# A nanobody against a DUF559 domain-containing protein

The target was a DUF559 domain-containing protein from unclassified Planctomycetota, possibly a single domain of it.

Target sequence: MIKLLEQYLGSINESIYNKKRPRAEGTELITSVIQTFAKENQFGFEREVFLGLTRKTNDYKGLIDIIIIKPDGTRYAIEIDSSNKKWSLEKLIHAHNIGYVPVWIRWHTKIKIEIPKHINLINLIKGK

Starting nanobody, numbered sequentially along the chain: EVQLVESGGGLVQAGGSLRLSCVASGIILEDKILAWYRQPPGNERDWVATIVLDVTAYADSVKGRFTVSRDNAKNTLYLQMNSLEPEDTATYYCWDFSRQIWGQGTLVTVSS

Modelled complex:
Amino acid sequence: MIKLLEQYLGSINESIYNKKRPRAEGTELITSVIQTFAKENQFGFEREVFLGLTRKTNDYKGLIDIIIIKPDGTRYAIEIDSSNKKWSLEKLIHAHNIGYVPVWIRWHTKIKIEIPKHINLINLIKGK
Amino acid sequence: EVQLVESGGGLVQAGGSLRLSCVASGIILEDKILAWYRQPPGNERDWVATIVLDVTAYADSVKGRFTVSRDNAKNTLYLQMNSLEPEDTATYYCWDFSRQIWGQGTLVTVSS
């Protein structure tokens, strides 16, 4: 699953590395590619999914950007970030602990934080 | 057999407009990762625009002047090109990611 998804995301490498692109447009394009990937492979696709983790500082529900569900029942939790967001990694650690395969998709800025054990990285950063 | 066929190219004066079409056969374009590329004379093929579902992206050199769209009923990908400049002179190709196929290209010549 992860290697094939990375190939799909490669189709937009030039699209997401335009330095004048608003970051919201890049995230939207990446999301659309993942949705197309899920449809073409007959995977389940859900957005903005609560997996039970609330943020301690403000009680906001931690929403996972994308859930992919394979026909065999394997579930993937995917976070898409243009920066080093520790909160996304906390959500992915939680997803792993409850049986999801955690995936972190990074683009735009360099990774400058430690990536927790078991989190699968898809690195789209130019010049990496 | 899968084919992509571009049309709508031609000679146009700077500041003019053209609409390119890419008609597909043997593949349904709905829900595909599709792009336009262009190859200026004597140069490498450059990315122009991408459409995935309803989300679009553009190269800096064409942003604000070009619009990519898809008509699912006609199984056709479009590129609307406005405010054309001599630097837009190229052969334009449509491309489909899933089958890794290109069209034959349509030549656009922008005179000063």
């Amino acid at each position: 699953m992860i290697k094939l998804l990375e190939q799909y995301l490669g189709s937009i490498n030039e699209s997401i590395y335009n330095k004048k692109r608003p970051r919201a447009e890049g995230t939207e394009l990446i999301t659309s590619v993942i949705q197309t990937f899920a449809k073409e492979n007959q995977f389940g696709f859900e957005r903005e999914v609560f997996l039970g983790l609330t943020r301690k500082t403000n009680d906001y529900k931690g929403l996972i950007d994308i859930i992919i569900i394979k026909p065999d029942g394997t579930r993937y939790a995917i976070e898409i970030d243009s920066s080093n967001k520790k909160w996304s990694l906390e959500k992915l650690i939680h997803a792993h602990n409850i049986g999801y395969v955690p995936v972190w998709i990074r683009w735009h800025t360099k990774i400058k934080i430690e990536i927790p054990k078991h989190i699968n990285l898809i690195n789209l950063i130019k010049g990496k | 057999e899968v084919q992509l066929v571009e049309s709508g190219g031609g000679l146009v004066q700077a500041g003019g407009s053209l609409r390119l079409s890419c008609v597909a056969s043997g593949i349904i374009l709905e829900d595909k990762i599709l792009a336009w590329y262009r190859q200026p004379p004597g140069n490498e093929r450059d990315w122009v625009a991408t459409i995935v579902l309803d989300v679009t992206a553009y190269a800096d050199s064409v942003k604000g002047r070009f619009t990519v769209s898809r008509d699912n009923a006609k199984n056709t990908l479009y590129l609307q090109m406005n405010s054309l400049e001599p630097e837009d002179t190229a052969t334009y190709y449509c491309w489909d990611f899933s089958r890794q196929i290109w069209g034959q290209g349509t030549l656009v010549t922008v005179s000063s």

Nothing was measured at the bench, and every structure and outcome here came from computation.

## CDR3 and CDR1

With S98Y applied to the binder's CDR3, predicted binding went down sharply from that of the parent, meaning the best design so far. The small serine had only grazed the target's E40, and the tyrosine mutant could not be placed on the target with confidence. An aromatic ring may have needed more room than this spot offered.

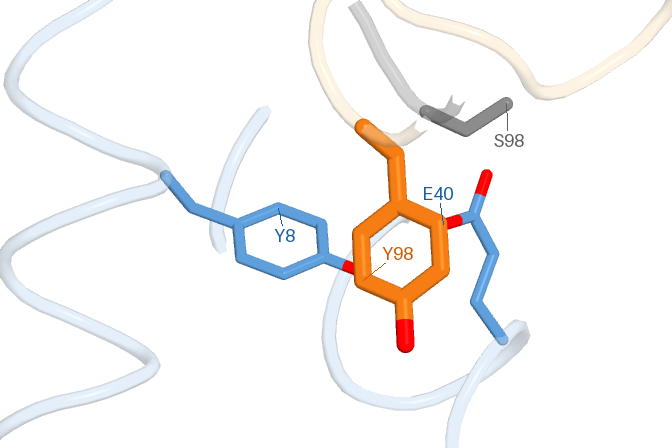
S98Y near the target's Y8 and E40, with the old side chain in gray, the new one in orange and target residues in blue. Throughout, dashed lines are the polar contacts of just the one model drawn; the text goes by what most predictions agree on, which may be fewer bonds.

When I33T was introduced into CDR1, predicted binding was greatly weakened. The isoleucine had rested against the target's Y8, V33 and T36, a largely nonpolar patch, and the mutant had no reliable bound structure. Threonine keeps the branched shape but is shorter and carries a hydroxyl, which probably suited that surface poorly.

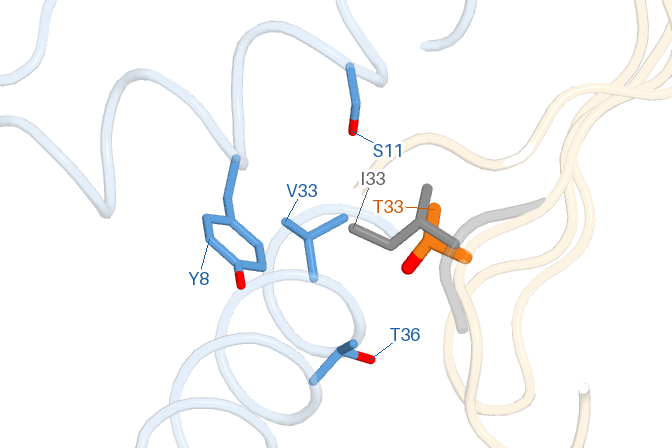
I33T laid onto the parent's pose, with the target's Y8, S11, V33 and T36.

Predicted binding after D31K+I33V was far worse than the parent's, and the model settled on no convincing complex. The binder's D31 had formed a salt bridge with the target's K39, so a lysine there would set like charges side by side. Valine also took a carbon away from the nonpolar contact at position 33. Either change could have been responsible.

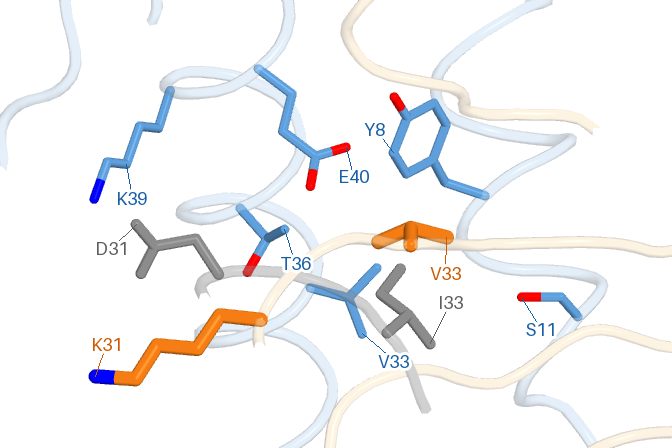
D31K+I33V with the target's Y8, S11, V33, T36, K39 and E40.

## CDR2 and the loops beside it

The prediction for V55A+T56K, both in CDR2, was a gain in affinity. The valine had lain against the target's helical residues E28, L29 and S32, and alanine kept E28 and L29 while letting go of S32. Position 56 made no lasting contact as either threonine or lysine. A smaller residue at 55 may have let the loop sit more comfortably, though this mutant could not separate the two changes. It became the parent.

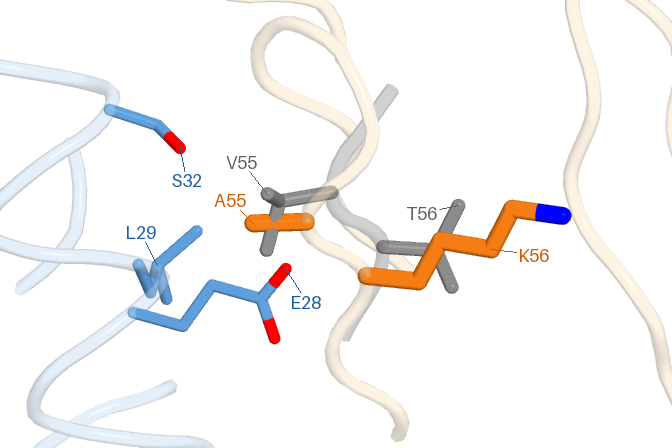
V55A+T56K with the target's E28, L29 and S32.

The I33L+D54I mutant looked like a much worse binder in the prediction, with no dependable placement on the target. In this parent, the binder's I33 touched the target's S11 and V33, while D54 had no steady partner. Leucine moves the side chain's branch point, and isoleucine at 54 removes a charge from the loop. Altered packing or altered loop shape could each have explained the loss.

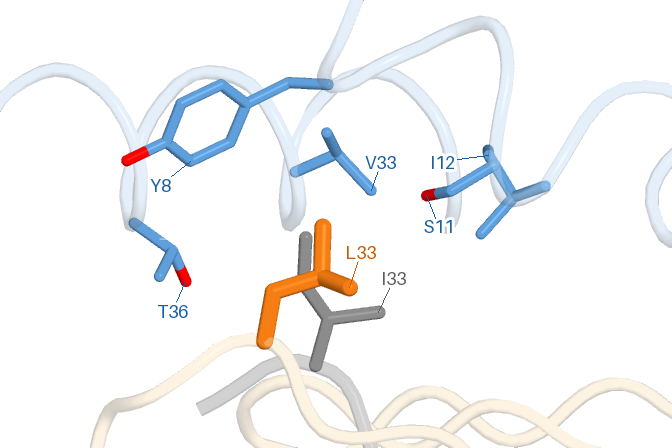
The I33L change with the target's Y8, S11, I12, V33 and T36.

With L53G+A55Y applied, predicted binding dropped steeply and the binding mode became uncertain. The binder's L53 had leaned on the target's S32 and Q35, and A55 on E28 and L29. Glycine gave up a side chain and added flexibility, while tyrosine put a large ring where a methyl group had been. Both were plausible sources of trouble.

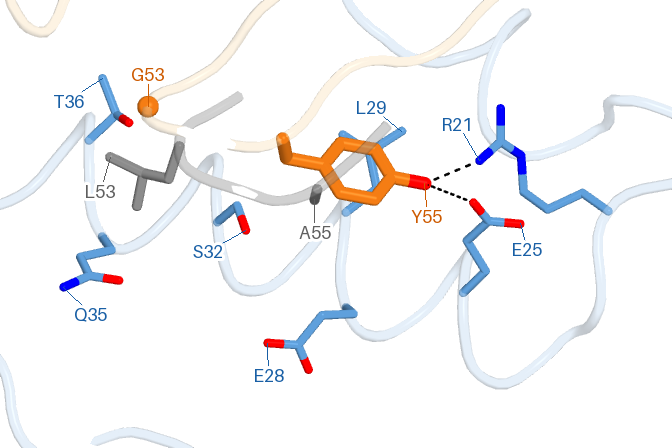
L53G+A55Y with the target's R21, E25, E28, L29, S32, Q35 and T36.

When V52Y was introduced into CDR2, modelled binding was severely weakened. The valine had nestled against L29, S32 and V33, on one face of a target helix. No trustworthy complex emerged with tyrosine, which suggested that the space fitted a compact side chain and could not take a ring.

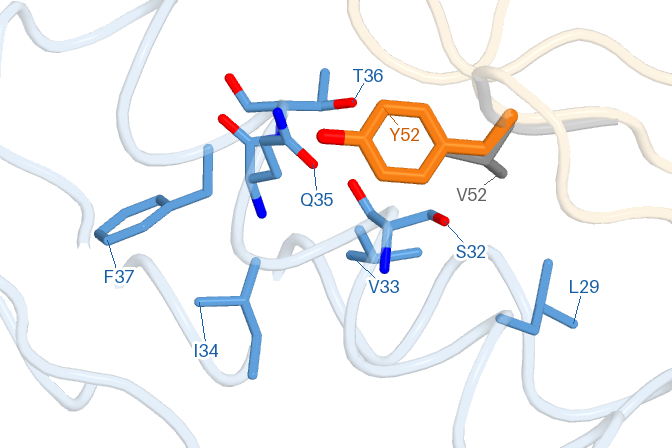
V52Y laid onto the parent's pose, with the target's L29 and S32 through F37.

Computed binding after A57T+F97Y fell far below the parent's, leaving no clear bound arrangement. The binder's A57 had brushed the target's S15 and L29, and F97 in CDR3 had lain against Q7, Y8 and S11. Each change added a hydroxyl, which is costly to bury without a hydrogen-bond partner, but their effects could not be told apart.

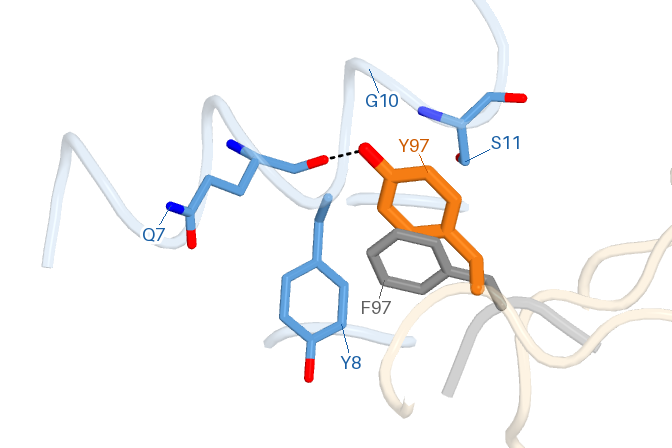
The F97Y change with the target's Q7, Y8, G10 and S11.

## CDR1 against the target's helices

I33M was predicted to reduce affinity heavily. The parent's isoleucine contacted the target's S11 and V33, whereas the methionine mutant could not be docked convincingly. Methionine is also hydrophobic, but it is longer, unbranched and more flexible. Together with the threonine result, this suggested that the position depended on shape as well as greasiness.

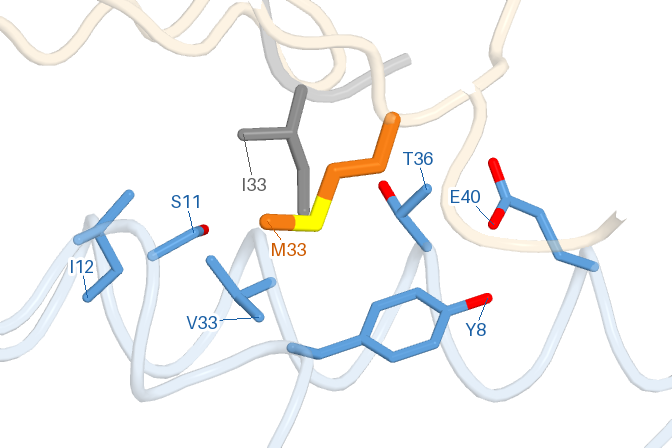
I33M with the target's Y8, S11, I12, V33, T36 and E40.

The I33F+A55E mutant came out of the prediction as a far poorer binder, again without a credible complex. Phenylalanine brought a broad ring to where isoleucine had met the target's S11 and V33. Glutamate replaced an alanine that touched the target's L29 and E28, bringing two negative charges close together. Crowding, repulsion or both may have been at work.

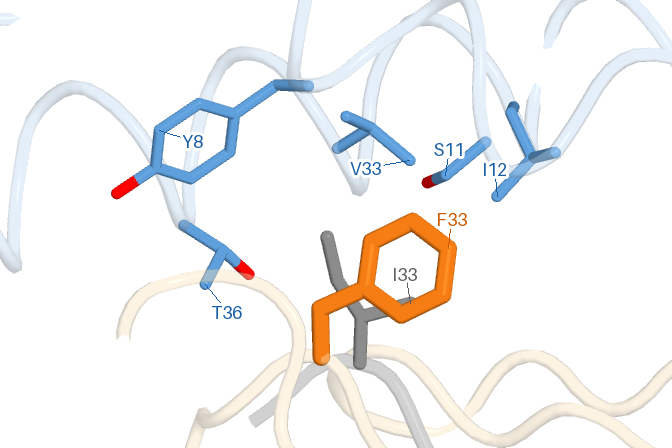
The I33F change with the target's Y8, S11, I12, V33 and T36.

## CDR2 from rim to center

With Y58L applied to CDR2, predicted binding went up. The tyrosine had used its backbone to hydrogen-bond with N18 in a target loop. With leucine that bond was no longer seen, and the residue only skimmed the target's R21. These contacts did not explain the gain. Y58L was carried forward, joining V55A+T56K in the parent.

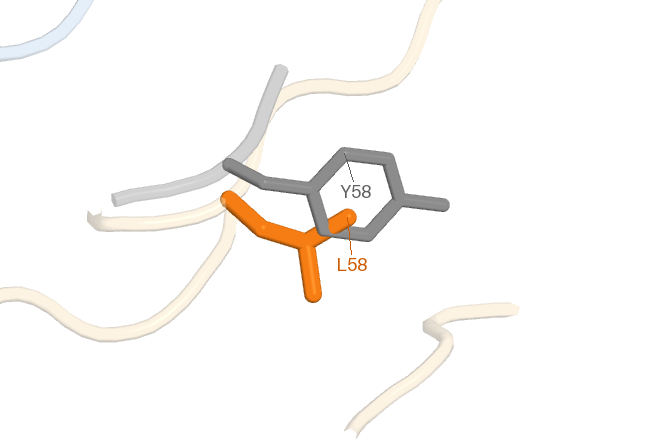
Y58L, with no target residue close enough to be drawn.

When A57Q was introduced, predicted binding was much weakened. The alanine had been in light contact with the target's S15, R21 and L29, and glutamine pressed against S15 alone. Elsewhere, hydrogen bonds appeared from the binder's D31 backbone to the target's T36, and from the binder's T50 to S15. Those additions gave no hint of the loss, but the longer side chain may have fitted awkwardly.

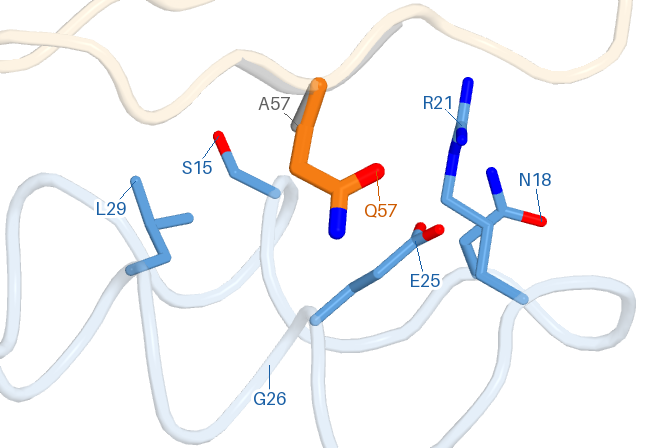
A57Q with the target's S15, N18, R21, E25, G26 and L29.

Expected binding after V52L was far worse than the parent's. Valine had sat against the target's S32 and V33, and with leucine the model lost confidence in where the binder belonged. Leucine is just as nonpolar and only one carbon larger. As with tyrosine, the likeliest reading was a snug site with little tolerance for extra size.

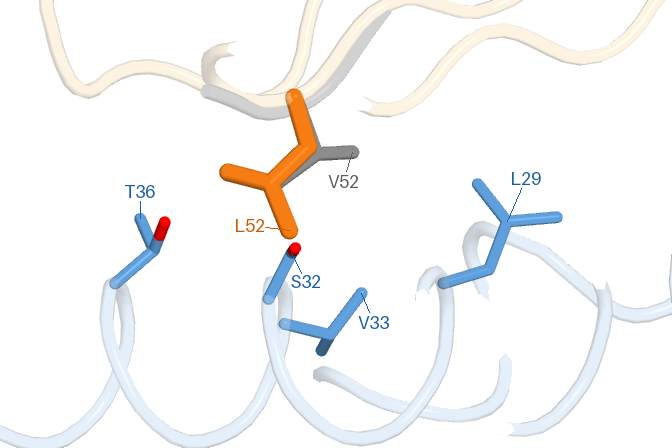
V52L laid onto the parent's pose, with the target's L29, S32, V33 and T36.

A55V, which restored the starting residue, was predicted to lower affinity. Valine kept alanine's contacts with the target's E28 and L29 and regained S32, while the binder's W95 picked up a contact with the target's S11. Touching more of the target evidently did not mean fitting it better. Because the binder's K56 stayed in place, this mutant showed that alanine at 55 was favored in its own right, at least in this parent.

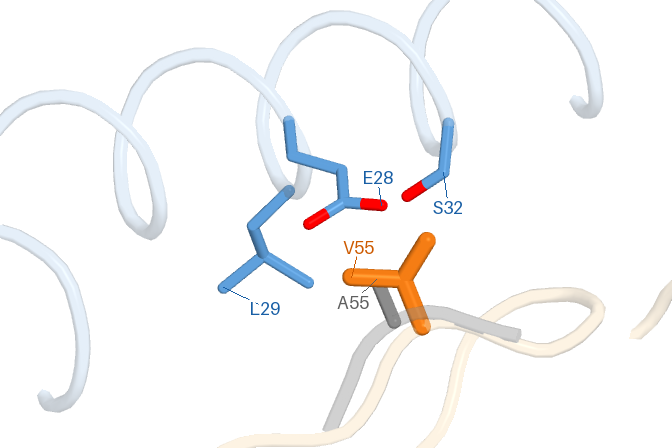
A55V with the target's E28, L29 and S32.

The A57V mutant looked like a worse binder than the parent in the prediction. Valine turned alanine's glancing contacts with the target's S15, R21 and L29 into firm ones, and the binder's T50 gained a hydrogen bond to S15. The loss was smaller than with glutamine. Even a modest, nonpolar increase in bulk seemed unwelcome here.

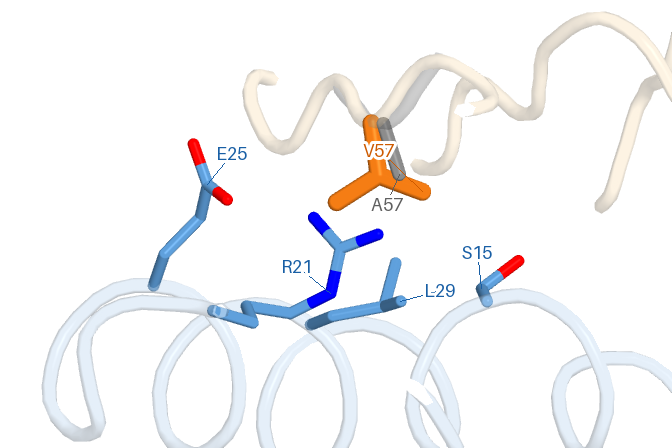
A57V with the target's S15, R21, E25 and L29.

With A57M applied, computed binding went down as well. Methionine lay against the target's S15, R21 and L29, which alanine had just reached, and extended to E25. The binder's T50 gained its bond to S15 and W95 met the target's S11, but I33 lost touch with the target's Y8. A larger residue at 57 may have nudged the whole binder away from its preferred seat.

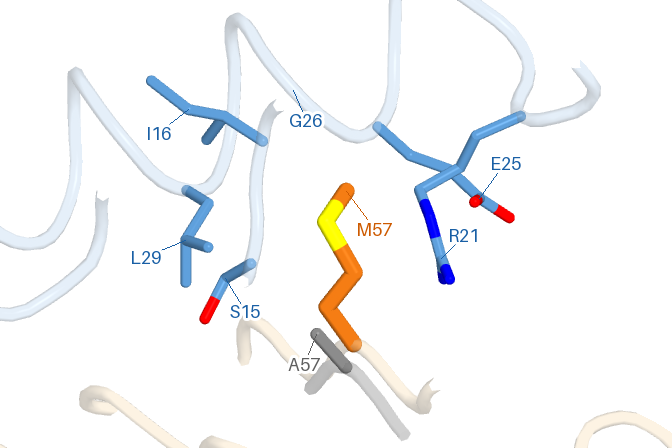
A57M with the target's S15, I16, R21, E25, G26 and L29.

## The helix around S32 to T36

When L53R was introduced into CDR2, predicted binding improved. Arginine kept leucine's contacts with the target's S32 and Q35 and added a hydrogen bond to Q35. Its hydrocarbon stem could stand in for leucine while its polar tip engaged the glutamine, a plausible advantage on this polar stretch of helix. The binder's D31 backbone also gained a hydrogen bond to the target's T36, although that bond had appeared with A57Q too and was no guarantee of improvement. This mutant became the parent.

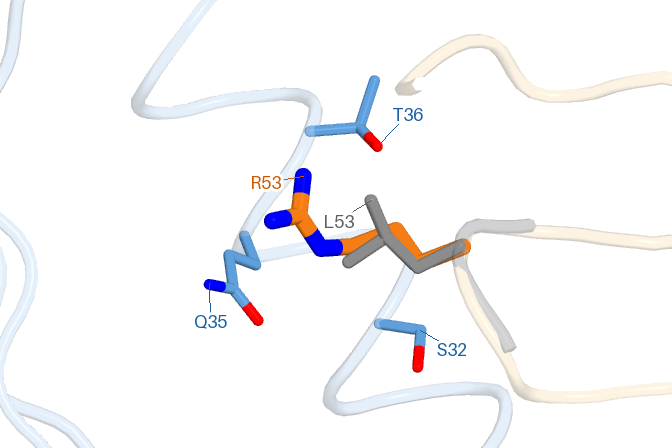
L53R with the target's S32, Q35 and T36.

Predicted binding after I33T, now made in the arginine-bearing parent, was far worse. Isoleucine had been resting against the target's Y8, V33 and T36, and threonine once more left no believable complex. The gains in CDR2 had apparently not eased the need for a well-fitted nonpolar residue in CDR1.

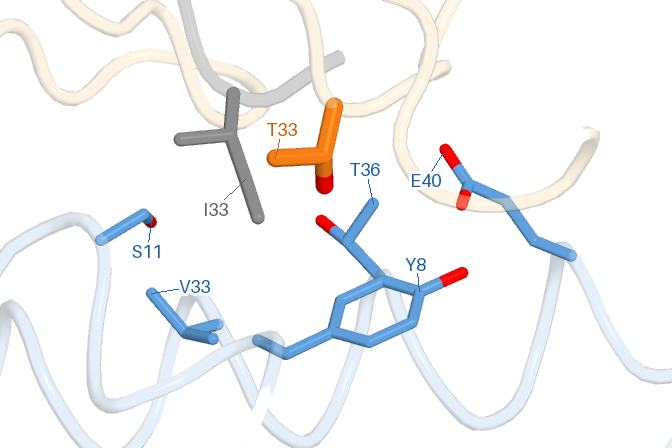
I33T with the target's Y8, S11, V33, T36 and E40.

## The whole interface

The best design carried L53R+V55A+T56K+Y58L, all in CDR2. It was predicted to bind far better than the starting nanobody, and its interface was modelled with confidence.

Final sequence: EVQLVESGGGLVQAGGSLRLSCVASGIILEDKILAWYRQPPGNERDWVATIVRDAKALADSVKGRFTVSRDNAKNTLYLQMNSLEPEDTATYYCWDFSRQIWGQGTLVTVSS

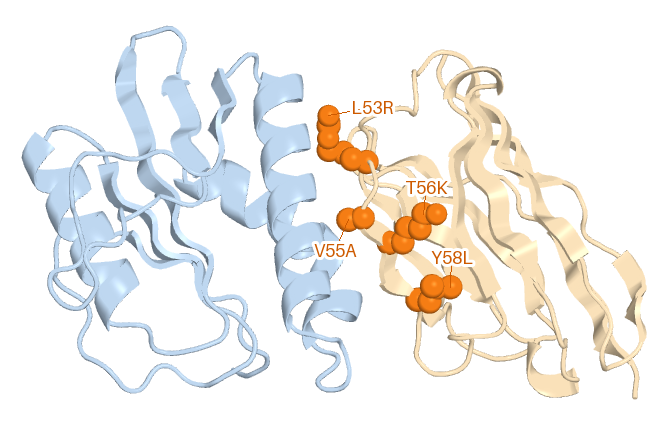
The final complex, with the target in pale blue, the binder in pale orange and the side chains that differ from the start as orange spheres.

The predictions favored a center of compact, branched, nonpolar side chains: binder I33 against the target's Y8, V33 and T36, and binder V52 against L29, S32 and V33. Every replacement at either position fared much worse, though several at 33 came paired with other changes. The binder's F97 covered the target's Q7, Y8 and S11, and its framework W47 covered E14 and S15. Neither was tested alone.

Around that center, the favored design matched polar groups to polar partners. Binder R53 hydrogen-bonded to the target's Q35, and binder D31 paired with K39 while its backbone bonded to T36. The binder's K32 and S98 engaged the target's E40 through a salt bridge and a hydrogen bond respectively, and framework D60 bonded to the target's N18.

At binder positions 55 and 57, the predictions preferred alanine, even when larger residues touched more of the target. They also preferred leucine to tyrosine at 58, for reasons the contacts left open, while the value of lysine at 56 remained unknown. They argued against extra bulk at 52, 55, 57 and 98, against a polar or reshaped side chain at 33 and, more tentatively, against placing like charges opposite the target's K39 or E28.